Shaping a minibinder for a CheX-like protein

The target is a chemotaxis phosphatase CheX-like domain-containing protein from Bacteriovoracales: MILLLISIKGLIIMSDNYFVKFSKPFLDALSETFEMMVQTKISAHSPKIKTNNVAHGDITALIGMNGKVERDGQEKDFKGLMAISWPEDMYVKLAGRMLFEEYTEYCEDIADSGAEICNIVMGNAKNGLTPLGYKIDMATPSTVRGKNHEIKYPAKTTVVEITLSCDLGDFSLELCYQEHAINS

The starting binder has 63 residues in three helices: GYSVDEYWGEIARALRNATQRVFDAIDEAERRLSPGRFLRLMERIEGNQNLPEILAMLQRAMA

Predicted structure:
């Protein structure tokens, strides 16, 4: 019993600590990307631990990641996901800024704008993670559109949701991260 | 709101608060459940890193 409780609590504490360290390069990259590509500054509201799979927005762009991290002579597998969700009317305006054009409605010309943001944010975050011992395999971003669409997260991991504000409105960032030991 | 430069500390606070709720619920379950039921519940939780899911499992077991 005592060893099982130590294992349960120890895993949770370790996971929380590494989640926080993992998240910083993403927040920095997101802020920089919005300033450069959308010409806006972002600010954040208090984060929440997400309790369901329903996206907070009409359009979600998401990118998964996995790979290895080396710490103290030990190599571990990791998995993570970043998702960004927007109301559709905000997404149209945001895509217009990225493309230097005006759009009044969702169309195929802007369908990839969210995935492009994911690629840029993830690429910049990866640069911040490499010095920390991460070797990251990025997936291709995907996009989901629809009212009350759901996001498929990695199993048995905590998802942190952050509401962000800029001059175009409010949008949502979701992050999750977990590590697993590799047999040595 | 918070500036993004300060925000990762807020993520740490949110995770610590959720973790503390889980740990408090584990302590309460140990007090309220029989040793056998508590052991089986801990075995079900082992390896799970989803804090809301763990908390819901603990609360349901004590309802």
């Amino acid at each position: 019993m005592i060893l099982l409780l130590i294992s349960i609590k120890g895993l949770i504490i370790m996971s929380d600590n590494y989640f926080v360290k993992f998240s910083k390069p993403f927040l920095d990259a997101l802020s920089e990307t919005f300033e450069m590509m959308v010409q806006t500054k972002i600010s954040a509201h208090s984060p929440k631990i997400k309790t369901n799979n329903v996206a907070h927005g009409d359009i979600t762009a998401l990118i998964g990641m996995n790979g290895k991290v080396e710490r103290d002579g030990q190599e571990k597998d990791f998995k993570g996901l970043m998702a960004i969700s927007w109301p559709e009317d905000m997404y149209v305006k945001l895509a217009g800024r990225m493309l230097f054009e005006e759009y009044t409605e969702y169309c195929e010309d802007i369908a990839d704008s969210g995935a492009e943001i994911c690629n840029i944010v993830m690429g910049n975050a990866k640069n911040g993670l490499t010095p920390l011992g991460y070797k990251i395999d990025m997936a291709t971003p995907s996009t989901v559109r629809g009212k009350n669409h759901e996001i498929k997260y990695p199993a048995k991991t905590t998802v942190v949701e952050i509401t962000l504000s800029c001059d175009l409105g409010d949008f949502s960032l979701e992050l999750c991260y977990q590590e697993h030991a590799i047999n040595s | 709101g918070y500036s993004v430069d300060e925000y990762w500390g807020e993520i740490a606070r949110a995770l610590r608060n959720a973790t503390q709720r889980v740990f408090d619920a584990i302590d309460e379950a140990e007090r309220r459940l029989s040793p056998g039921r508590f052991l089986r519940l801990m075995e079900r939780i082992e390896g799970n890193q989803n804090l809301p899911e763990i908390l819901a499992m603990l609360q349901r077991a004590m309802a």

The site includes the target's N-terminal helical stretch, the loop around Pro47, and the region from Lys156 to Ile162. The binder's first helix runs along much of this surface, its second meets the target's N-terminus, and the following loop pairs with the target's backbone. All structures and binding effects here are computed, not measured, and may be mistaken. Each mutant is made from the running best and compared with it, and every substitution is in the binder.

Could Leu15→Phe, in the first helix, boost affinity for the target? Prediction: No, it likely reduces binding. Leucine sits among the target's Asp16, Phe19, Ile49 and Val160. Phenylalanine trades Ile49 for Thr158, and the binder's Ile11 shifts from target Val160 to Phe19. The ring may be too bulky for this space.

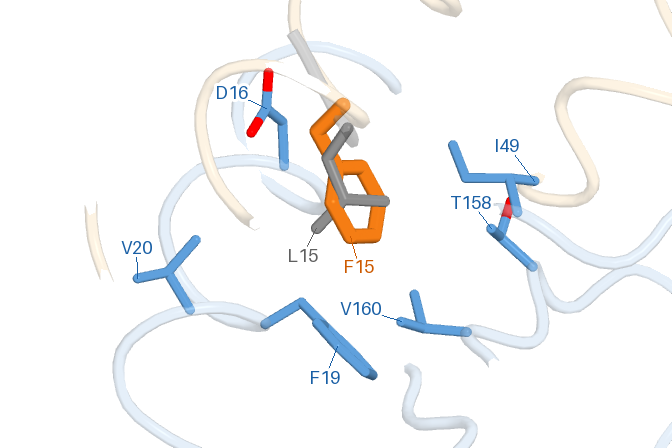
Leu15→Phe near target Phe19, Ile49 and Val160, with the old side chain gray, the new one orange and target residues blue. Dashes in these pictures mark polar contacts in a single prediction; the text goes by what most predictions agree on, which may be fewer bonds.

Is the Asn50→Asp mutant, altered in the loop after the second helix, expected to bind more strongly? Prediction: No, it appears comparable. Both residues lie against target Lys156 and Thr157 and hydrogen-bond to Lys156 backbone to backbone, an interaction that needs no particular side chain.

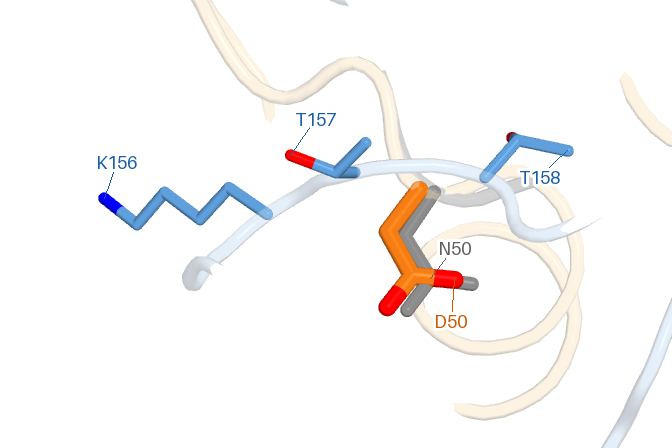
Asn50→Asp beside target Lys156, Thr157 and Thr158.

Gain, loss or no change in binding from Ala14→Phe, in the first helix? Prediction: Loss. Alanine only grazes target Pro47 and Ile49, while phenylalanine presses against both and Lys48. However, the binder's Ile11 loses target Pro47, and both Ile11 and Leu15 lose Val160. The ring may wedge its neighbors away from the surface.

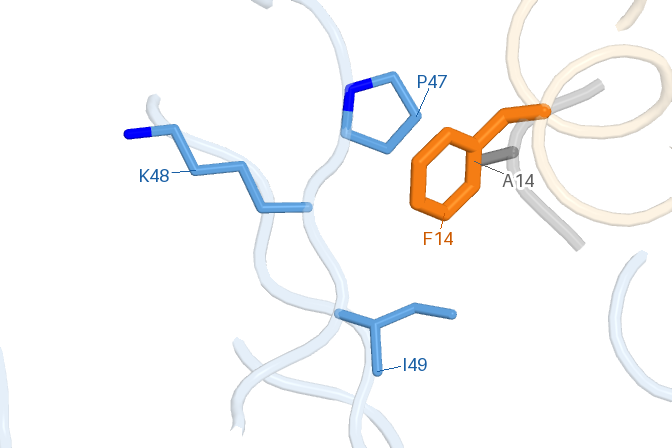
Ala14→Phe beside target Pro47, Lys48 and Ile49.

Would Glu10→Arg, also in the first helix, leave the binder binding any differently? Prediction: No, essentially no differently. Either side chain rests on target Pro47 without a salt bridge, so charge seems unimportant here. The binder's Ile11 again swaps target Val160 for Phe19, suggesting that this shift alone does not explain the Phe15 result.

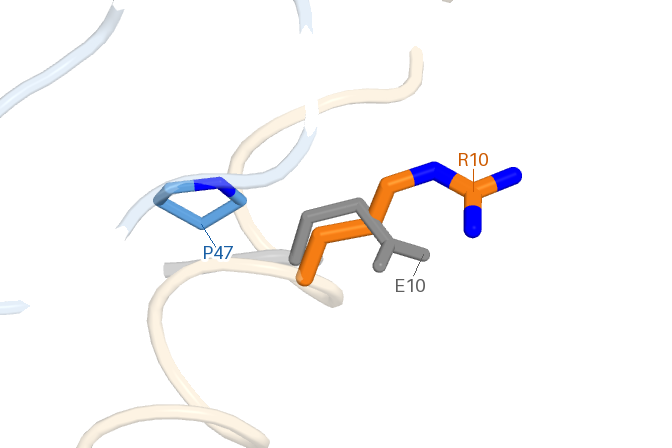
Glu10→Arg next to target Pro47.

What is the expected affinity change for Phe23→Leu, Leu39→Lys and Asn50→Asp together? Prediction: A large decrease. In the first helix, Phe23 covers target Lys9, Ile12 and Ile13, and leucine no longer reaches Ile12. Position 39, in the second helix, still touches target Met1, and position 50 keeps its contacts, while the binder's Ile11 loses target Val160. Asp50 is neutral alone, so suspicion falls on the smaller residue at 23 or the new charge at 39, which this mutant cannot separate.

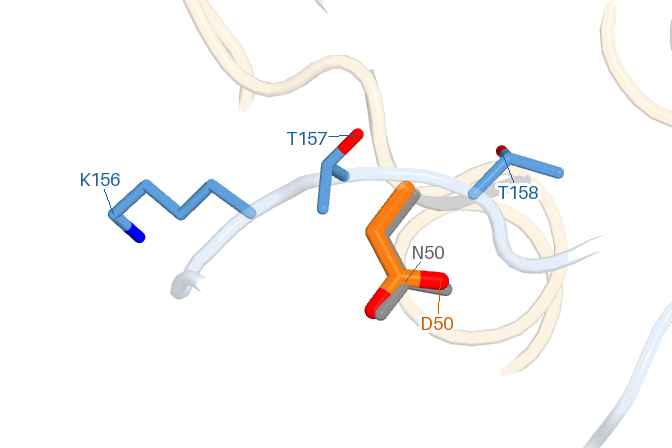
Asn50→Asp, one of this mutant's substitutions, beside target Lys156, Thr157 and Thr158.

Does Trp8→Pro, early in the first helix, hurt binding? Prediction: No, it helps. Tryptophan lies on target Val20 and Lys24, whereas proline touches Lys24 and Leu27, and the binder's Tyr2 gains contact with target His45. Proline is often tolerated near the start of a helix, and shedding the large ring may let this end settle better. This mutant becomes the running best.

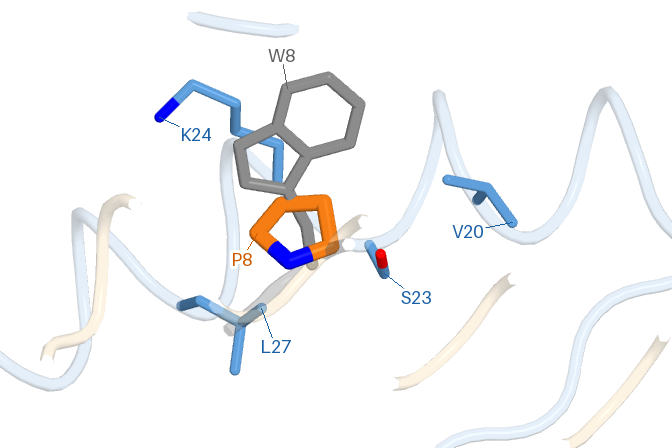
Trp8→Pro among target Val20, Ser23, Lys24 and Leu27.

Could Ile26→Met, farther along that helix, raise affinity? Prediction: Yes, it likely boosts binding. Isoleucine touches target Lys9, and the longer, flexible methionine also reaches Leu5. That hydrophobic contact may outweigh losses in the binder's second helix, where Leu39, Met42 and Ile45 part from target Met1, Leu5 and Ile8, respectively. Met26 joins Pro8 in the running best.

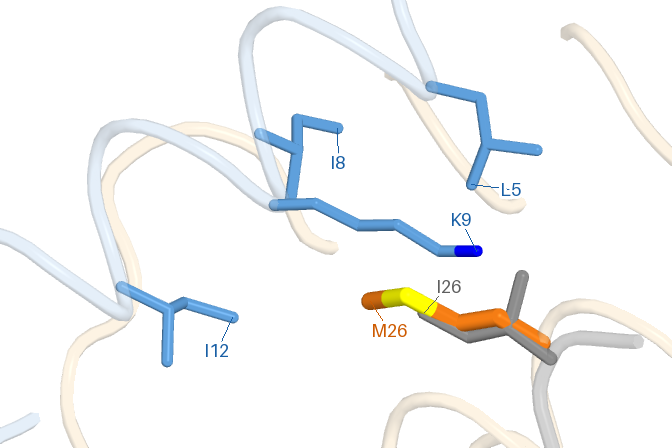
Ile26→Met near target Leu5, Ile8, Lys9 and Ile12.

Is the Tyr7→Phe mutant, changed early in the first helix, expected to bind more strongly? Prediction: No, it appears much the same. Both rings contact target Leu27, Ala44, His45, Pro47 and Ile162. Phenylalanine adds Ser46 but lacks the hydroxyl that bonds to the His45 backbone, and the binder's Tyr2 loses target His45 and Ser46. The hydrogen bond seems to offer little net benefit.

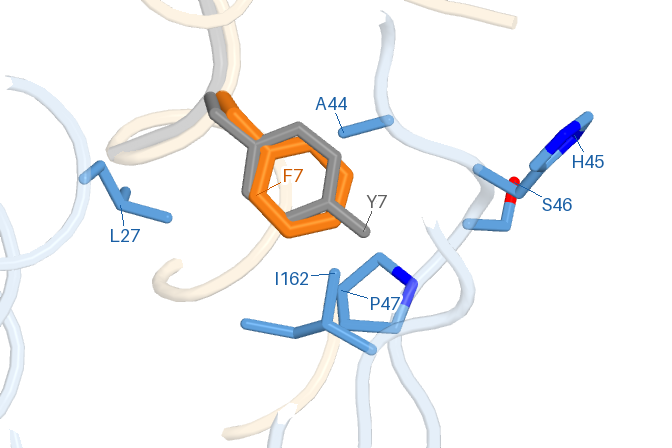
Tyr7→Phe among target Leu27, Ala44, His45, Pro47 and Ile162.

Gain, loss or no change in binding from Phe23→Gln? Prediction: A large loss. Where the ring spreads over target Lys9, Ile12 and Ile13, polar glutamine merely brushes Ile13. New contacts from binder Leu39 to target Met1 and binder Leu51 to target Ile12 do not compensate. This patch apparently needs broad hydrophobic cover, which also makes Leu23 a plausible cause of the earlier decrease.

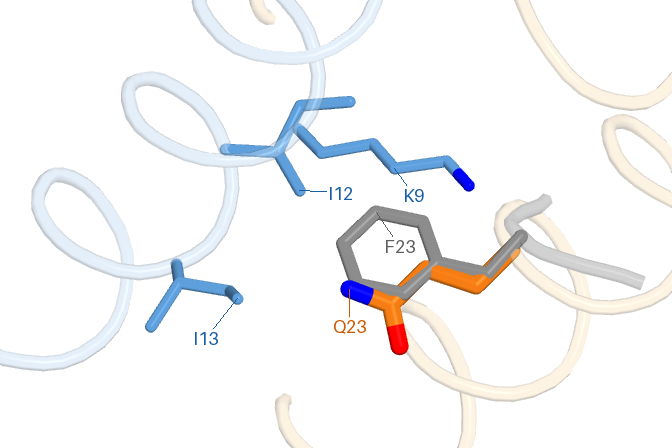
Phe23→Gln facing target Lys9, Ile12 and Ile13.

Would Thr19→Arg, midway along the first helix, make the binder bind any differently? Prediction: No, not appreciably. Threonine touches target Ile12 and hydrogen-bonds to Asp16. Arginine keeps Ile12, adds Ile13 and forms a salt bridge with Asp16. The cost of desolvating and ordering a long charged side chain may cancel those gains.

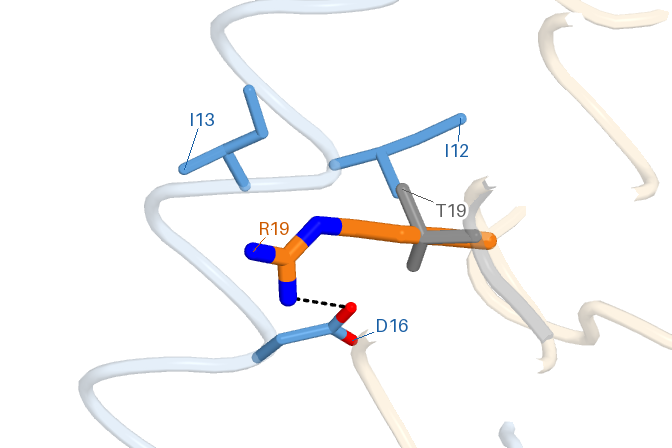
Thr19→Arg beside target Ile12, Ile13 and Asp16.

What is the expected affinity change for Tyr7→Leu, Thr19→Arg and Asn50→Asp together? Prediction: An increase. Leu7 gives up target His45 and its hydrogen bond but keeps Leu27, Ala44, Pro47 and Ile162. Arg19 pairs with target Asp16, Asp50 drops a hydrogen bond to the target's Thr157 backbone, and binder Leu15 picks up target Val160. Arg19 and Asp50 are each neutral alone, which hints at Leu7, though the substitutions could cooperate. All three enter the running best.

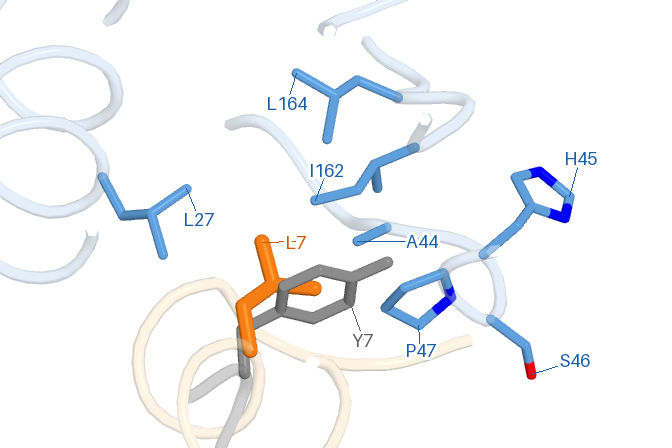
Tyr7→Leu, one of this mutant's substitutions, among target Leu27, Ala44, Pro47 and Ile162.

Does the reversal Leu7→Tyr hurt binding? Prediction: Yes, it hurts. Tyrosine regains target His45 and the bond to its backbone, while the binder's Tyr2 stops packing against target Ala44. With Arg19 and Asp50 held constant, this isolates a benefit from leucine. Since phenylalanine only matches tyrosine, this largely hydrophobic pocket probably suits a compact aliphatic side chain better than a ring.

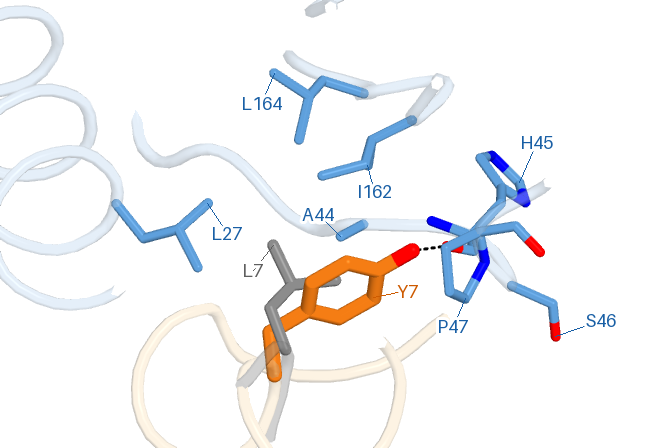
Leu7→Tyr among target Leu27, Ala44, His45, Pro47 and Ile162.

Could Pro35→Gln, Gln49→Tyr and Asp50→Glu together boost affinity? Prediction: No, they likely reduce binding sharply. In the loop, Gln49 hydrogen-bonds to target Ser15 and the backbones of Lys156, Thr158 and Glu179, and lies against Gln178. Tyrosine forfeits this network and only skims Lys156. Glu50 gains hydrogen bonds to target Thr158 but loses the backbone pairing with Lys156, while Gln35, in the second helix, makes fuller contact with target Met1. Disruption of the loop is the likeliest cause, though no substitution is isolated.

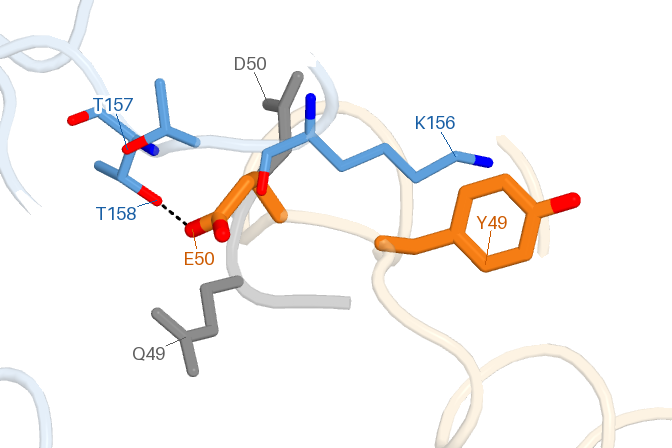
Gln49→Tyr and Asp50→Glu near target Lys156, Thr157 and Thr158, with the old binder laid onto the new pose.

Is the Asp50→Asn mutant expected to bind more strongly? Prediction: No, it appears comparable. Asparagine keeps the contacts with target Lys156 and Thr157 and restores a hydrogen bond to the Thr157 backbone. Neither that bond nor the charge seems to matter much, so the running best retains Asp50.

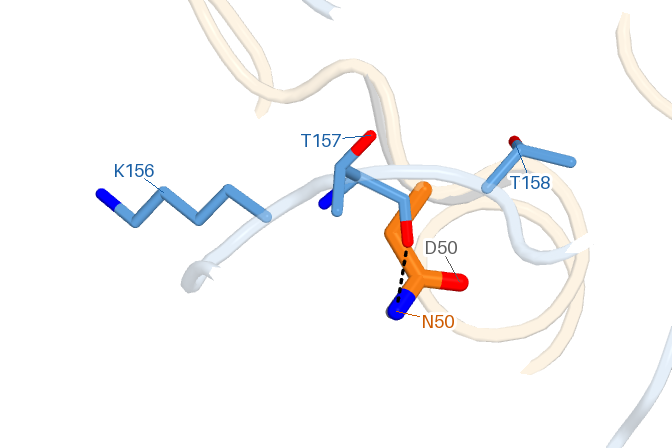
Asp50→Asn beside target Lys156, Thr157 and Thr158.

Gain, loss or no change in binding from Pro35→Ala? Prediction: No change. Both residues make only glancing contact with target Met1, so this position probably contributes little to the interface. Pro35 stays.

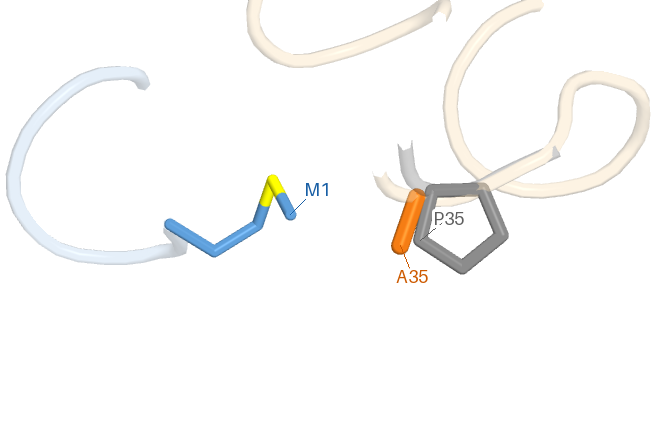
Pro35→Ala near target Met1.

The best design overall carries Tyr7→Leu, Trp8→Pro, Thr19→Arg, Ile26→Met and Asn50→Asp. It has a confidently modelled interface and is predicted to bind far better than the start: GYSVDELPGEIARALRNARQRVFDAMDEAERRLSPGRFLRLMERIEGNQDLPEILAMLQRAMA

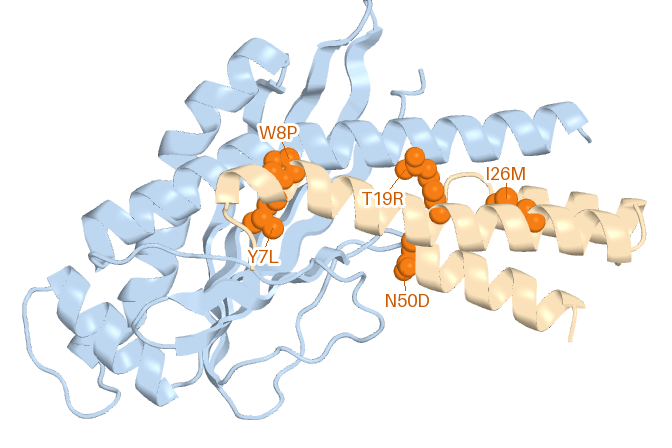
The final complex, with the target pale blue, the binder pale orange and side chains that differ from the start as orange spheres.

For this target, the predictions favor hydrophobic side chains of well-matched size along the binder's first helix. Phe23 stands out, covering target Lys9, Ile12 and Ile13, with Met26 nearby reaching target Leu5. Near the start of the helix, they favor leucine at 7, against target Leu27, Pro47 and Ile162, and compact proline at 8. In the loop, they support keeping Gln49 and the backbone pairing with target Lys156 and Thr158, although that evidence comes from a combined mutant.

The predictions argue against rings at binder positions 7, 14 and 15, tryptophan at 8, and a smaller or polar residue at 23. They leave room for Glu or Arg at 10, Thr or Arg at 19, Pro or Ala at 35, and Asn or Asp at 50. An extra salt bridge or hydrogen bond at the positions tested brings no predicted gain by itself, so the fit of the side chains deserves attention first.